Student: Which surface of the target, an OsmC family protein from Haemophilus influenzae, does this nanobody cover?

Target: MKLFTPNDSISLYSQVNFDNQSLQKSAVDYFAVSILGGILSSVKAHFAQQRADIVEMEGKIWLNLANPLTLLGVRGYSEQPVINDGKIKIFISSDLTDETFTQLTQNALRYCFIYNTITKAFPLNIEFEQVL

Starting nanobody: QVQLVESGGGLVQAGGSLRLSCAASGILSEFNFLAWYRQDPGKQRALVARINSGGYTVYDDSVKGRFTISRDNAKNTVHLQMNSLKPEDTAVYYCNAIRQLPYKKYWGQGTQVTVSS

Tutor: It covers the target's helix, loop and strand from Leu109 to Asn125, plus a patch around Val82 and Asn84. Numbering is sequential along each chain, not an antibody scheme. All structures and effects on binding here are computed, not measured.

Student: What about aspartate in place of the binder's Ile98, which rests against target Pro123?

Tutor: It is predicted to be strongly deleterious. No reliable binding arrangement emerges, perhaps because a charge suits the nonpolar proline ring poorly.

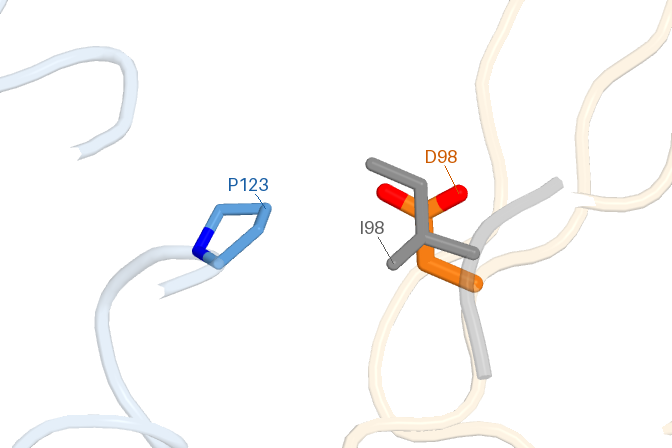
Aspartate in place of Ile98 near Pro123, with the old side chain gray, the new orange and target residues blue. Here and below, any dashes link polar atoms that lie close in one sampled model; a bond that most other predictions lack is treated as absent in the text.

Student: And arginine in place of Tyr103, which lies against the target's Leu124 and Asn125?

Tutor: This mutant is predicted to bind far worse. Its placement is uncertain, but that strand may need a flat ring against it.

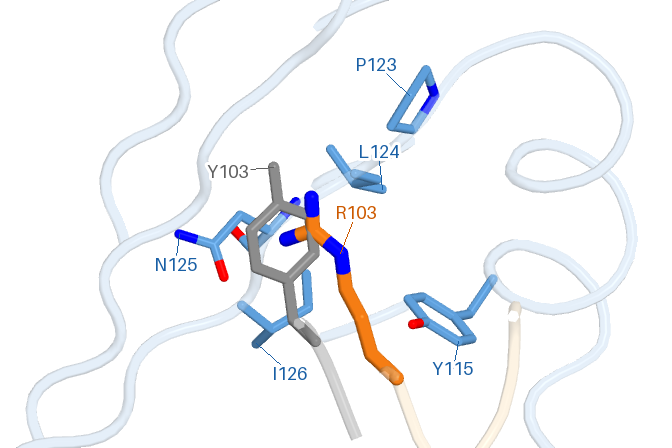
Arginine in place of Tyr103, near target Leu124 and Asn125.

Student: Binder Val58 touches target Val82. What does arginine do there?

Tutor: It is predicted to stabilize the complex, so this becomes the working design. Arg58 still touches Val82 and adds a hydrogen bond to target Asn84, probably through its longer reach. The gain comes despite lost hydrogen bonds: one from binder Arg50 to Asn84, and those from the binder's Tyr59 and Asp61 backbones to target Asn67.

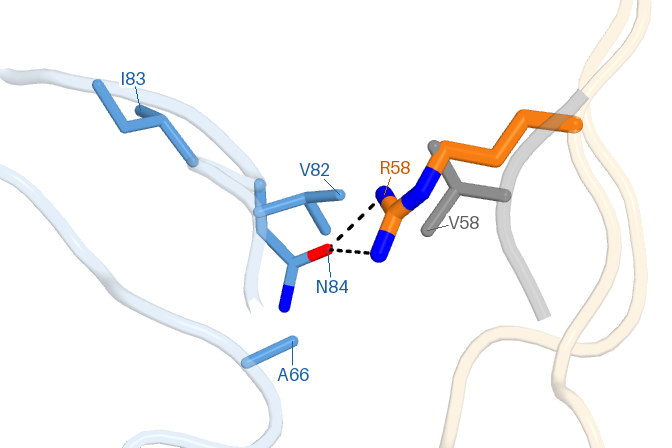
Arginine in place of Val58, near target Val82 and Asn84.

Student: How about aspartate in place of Asn32, which has no steady target contact?

Tutor: The mutation is predicted to be neutral and is not kept. Aspartate finds no partner either.

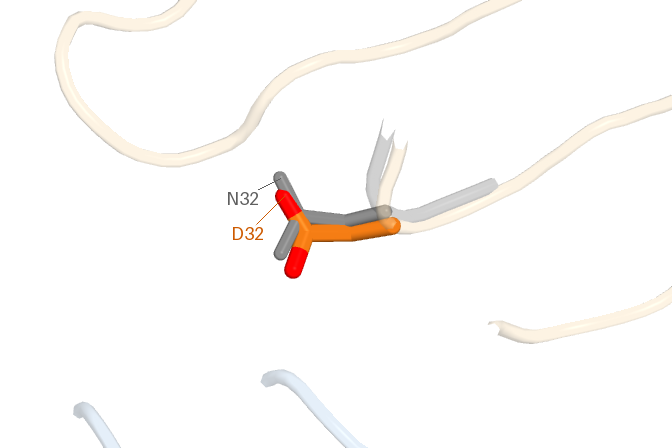
Aspartate in place of Asn32, with no target residue close enough to draw.

Student: Take leucine in place of Gln100 with tryptophan in place of Tyr103. The glutamine hydrogen-bonds to target Tyr115 and the Leu124 backbone and touches Thr119 and Pro123; the tyrosine meets Leu124 and Asn125.

Tutor: Together they are predicted to be beneficial, and both join the working design. Leu100 gives up the hydrogen bonds but stays against Thr119, while Trp103 adds Pro123 to its contacts. Broader nonpolar coverage may explain the gain, though neither mutation can be credited alone.

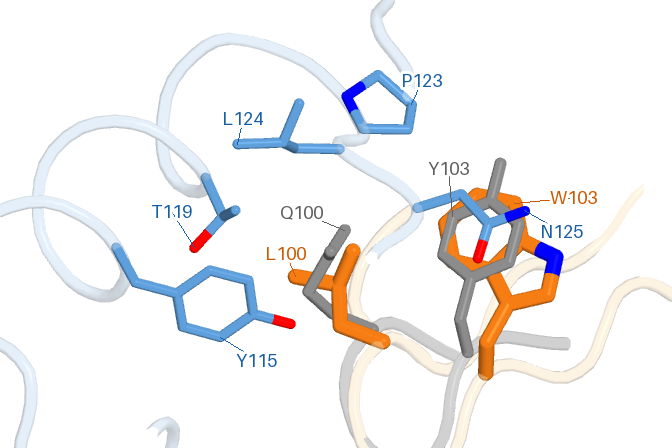
Leucine in place of Gln100 and tryptophan in place of Tyr103, near target Thr119, Pro123 and Leu124.

Student: What of methionine in place of Phe31 with aspartate in place of Gly54? Neither original residue steadily touches the target.

Tutor: The pair is predicted to bind better, and both are carried forward. Met31 makes no steady contact, while Asp54 forms a salt bridge with target Lys120. That charge pairing is the likelier cause, although it is not isolated.

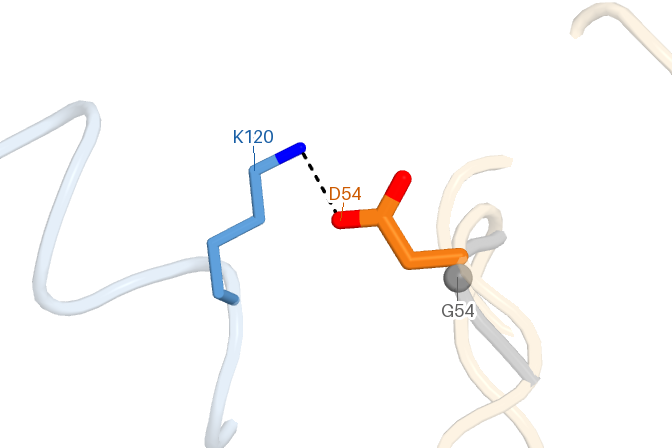
Aspartate in place of Gly54, near target Lys120.

Student: Binder Arg58 now touches Val82 and hydrogen-bonds to Asn84 and the Ile83 backbone, while Leu101 contacts target Gln106, Leu109 and Arg110. What about tyrosine in place of Arg58 with valine in place of Leu101?

Tutor: That is predicted to destabilize the complex, so the working design stands. Tyr58 keeps only Val82, and the shorter Val101 trades Leu109 and Arg110 for Tyr115. Either loss could outweigh the easing of a like-charge encounter between binder Asp61 and target Glu79.

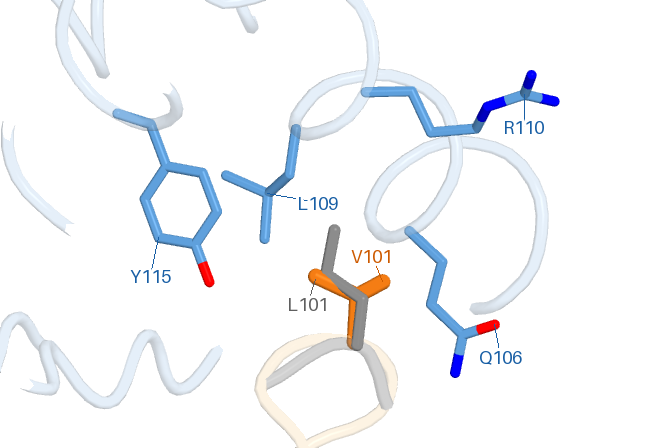
Valine in place of Leu101, near target Gln106, Leu109, Arg110 and Tyr115.

Student: And valine in place of Tyr56, which lacks steady contacts, with isoleucine in place of Leu101 on that same helical patch?

Tutor: Binding is predicted to be about unchanged, and neither is adopted. Val56 engages nothing. Ile101 keeps leucine's three partners and adds Tyr115, so a similarly sized nonpolar residue seems to serve equally well.

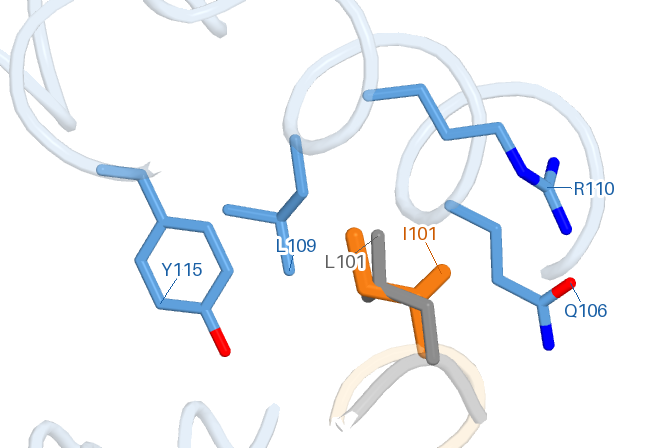
Isoleucine in place of Leu101, near target Gln106, Leu109, Arg110 and Tyr115.

Student: Binder Arg50 touches Pro123 and hydrogen-bonds to the Asn84 backbone. Suppose we put tyrosine in place of Arg50 and leucine in place of Arg58, Asn84's other partner?

Tutor: The mutant is predicted to bind far worse. Tyr50 preserves those contacts and adds a hydrogen bond to the target's Ala121 backbone, but Leu58 retains only Val82. Losing the bonds from position 58, or two positive charges, may be responsible.

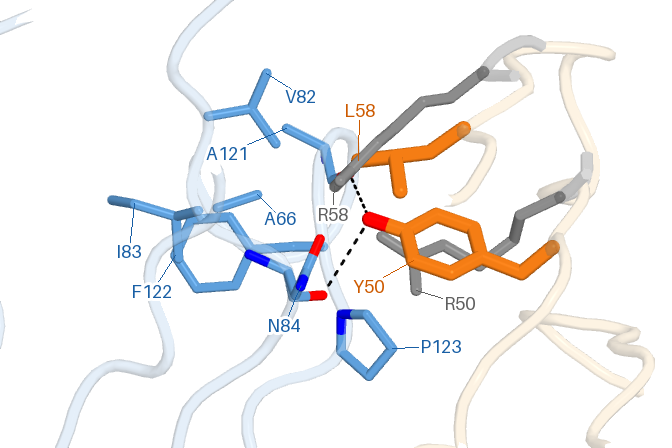
Tyrosine in place of Arg50 and leucine in place of Arg58, near target Val82, Asn84 and Pro123.

Student: What about glutamate in place of Phe33 with glycine in place of Leu100? The phenylalanine sits against target Ala121, Phe122 and Pro123, the leucine against Thr119 and Pro123.

Tutor: A large destabilization is predicted, with no dependable model of the complex. Both mutations remove nonpolar cover around Pro123, a plausible cause.

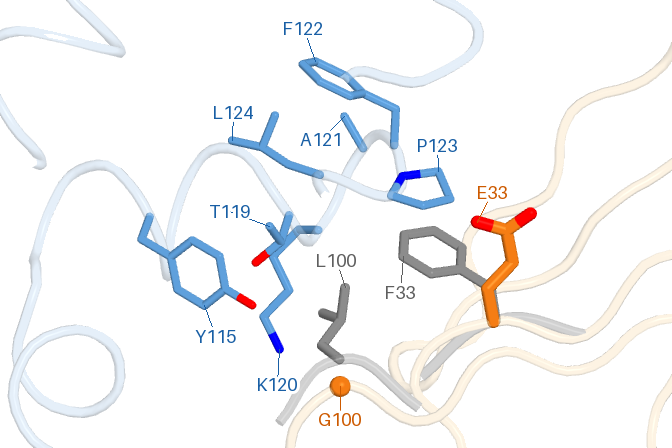
Glutamate in place of Phe33 and glycine in place of Leu100, overlaid on the working design's pose near target Thr119 to Pro123.

Student: And tryptophan in place of Phe33, on that same patch, with methionine in place of the hydrogen-bonding Arg58?

Tutor: This combination is predicted to be deleterious. Trp33 keeps the ring's contacts and hydrogen-bonds to the target's Thr119 backbone, and binder Arg50 gains contact with Asn84. Met58, however, loses the bonds to Ile83 and Asn84, which may matter more.

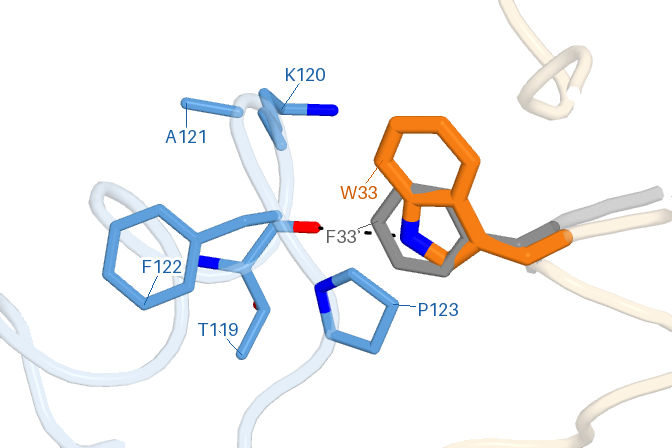
Tryptophan in place of Phe33, near target Thr119 to Pro123.

Student: Binder Phe33 and Ile98 both touch Pro123. What happens with lysine in place of Phe33 and phenylalanine in place of Ile98?

Tutor: Much weaker binding is predicted, and the nanobody has no convincing placement. Lysine brings charge to a nonpolar patch, and the new ring might crowd it.

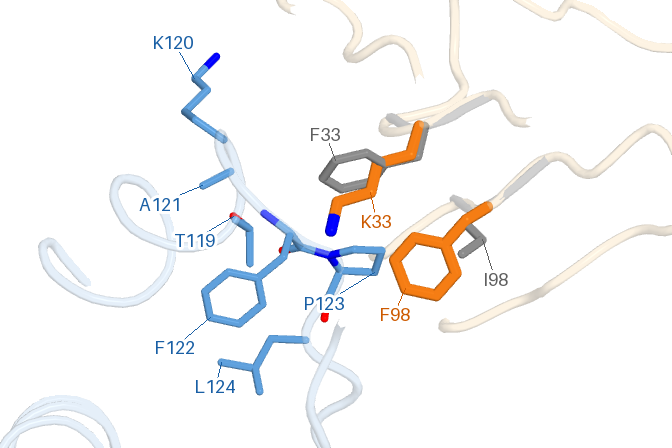
Lysine in place of Phe33 and phenylalanine in place of Ile98, overlaid on the working design's pose near target Ala121 to Pro123.

Student: How does aspartate in place of Asn32, still without steady contacts, fare in the current working design?

Tutor: Again it is predicted to be neutral and is left out. The aspartate remains without a target partner.

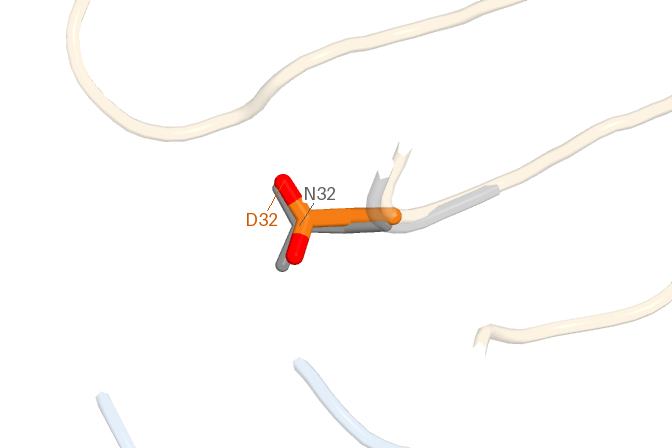
Aspartate in place of Asn32, with no target residue near enough to show.

Student: What about proline in place of Asp54, the partner of Lys120, with glycine in place of Leu101, which meets Gln106, Leu109 and Arg110?

Tutor: They are predicted to destabilize the complex greatly. No trustworthy pose results, presumably because proline cannot form the salt bridge and glycine has no side chain for the helix.

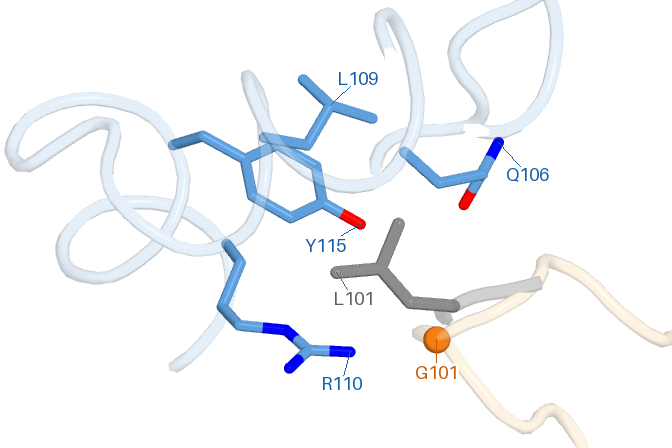
Glycine in place of Leu101, near target Gln106, Leu109, Arg110 and Tyr115.

Student: At those same contacts, what of glutamate in place of Asp54 with isoleucine in place of Leu101?

Tutor: The predicted effect is neutral, so the working design stays. Glu54 keeps the salt bridge and also leans against Lys120, while Ile101 again adds Tyr115. Preserving charge and nonpolar bulk appears sufficient.

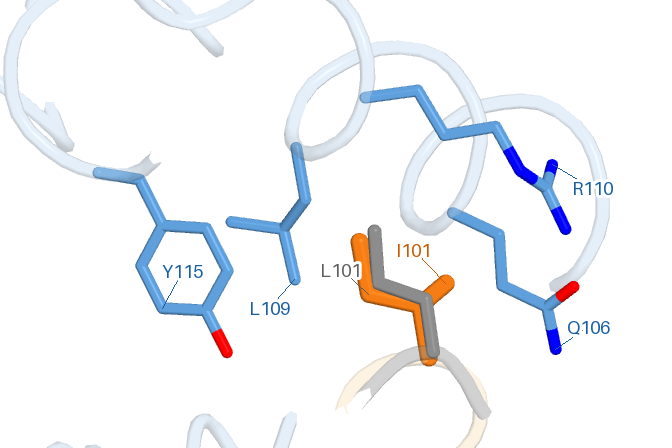
Isoleucine in place of Leu101, beside target Gln106, Leu109, Arg110 and Tyr115.

Student: And valine in place of Leu34, which has no lasting target contact?

Tutor: It is predicted to bind about as well and is not retained. Valine also stays out of the interface.

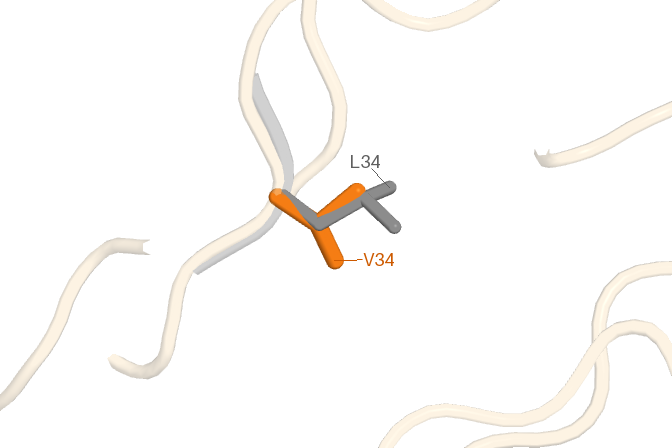
Valine in place of Leu34, with no target residue within drawing range.

Student: Consider leucine in place of Phe33 with tyrosine in place of Ile98, where both original residues contact Pro123.

Tutor: The pair is predicted to be severely deleterious, leaving the pose unresolved. Shape may matter here as well as nonpolar character, though the two effects cannot be separated.

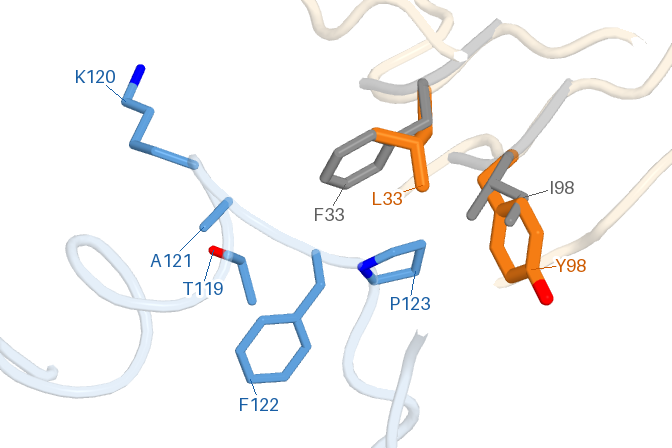
Leucine in place of Phe33 and tyrosine in place of Ile98, overlaid on the working design's pose near target Ala121 to Pro123.

Student: What about tyrosine in place of Phe33, against Ala121 to Pro123, with aspartate in place of Pro102, which only grazes target Gln106?

Tutor: This mutant is predicted to bind far worse. Without a credible pose, contacts cannot explain it; the added hydroxyl or a changed binder loop could be responsible.

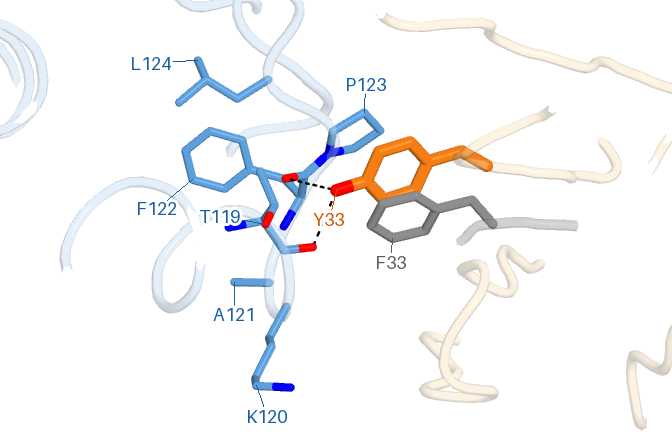
Tyrosine in place of Phe33, near target Ala121, Phe122 and Pro123.

Student: Which design comes out best overall?

Tutor: The one carrying Met31, Asp54, Arg58, Leu100 and Trp103. It is predicted to bind far better than the start, with moderate confidence in the modelled interface.

Final nanobody: QVQLVESGGGLVQAGGSLRLSCAASGILSEMNFLAWYRQDPGKQRALVARINSDGYTRYDDSVKGRFTISRDNAKNTVHLQMNSLKPEDTAVYYCNAIRLLPWKKYWGQGTQVTVSS

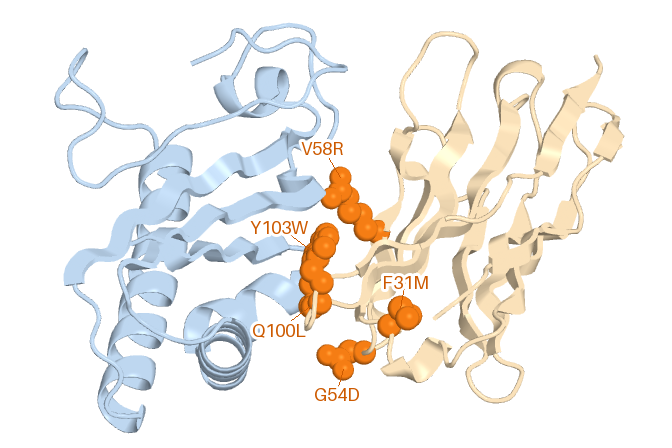
The final complex, with the target pale blue, the binder pale orange and side chains that differ from the start as orange spheres.

Student: So what does this target want from a binder?

Tutor: The predictions favor nonpolar cover around target Pro123, supplied by binder Phe33, Ile98, Leu100 and Trp103. Around that core, they favor leucine or isoleucine at binder position 101 against the target helix, an acidic residue at 54 facing Lys120, and arginines at 50 and 58 hydrogen-bonding to the strand at Asn84.

They disfavor charge at 98 or 103 and, judging only from paired mutations, replacing Phe33 or Arg58, putting aromatic rings at 98, or cutting 100 or 101 down to glycine.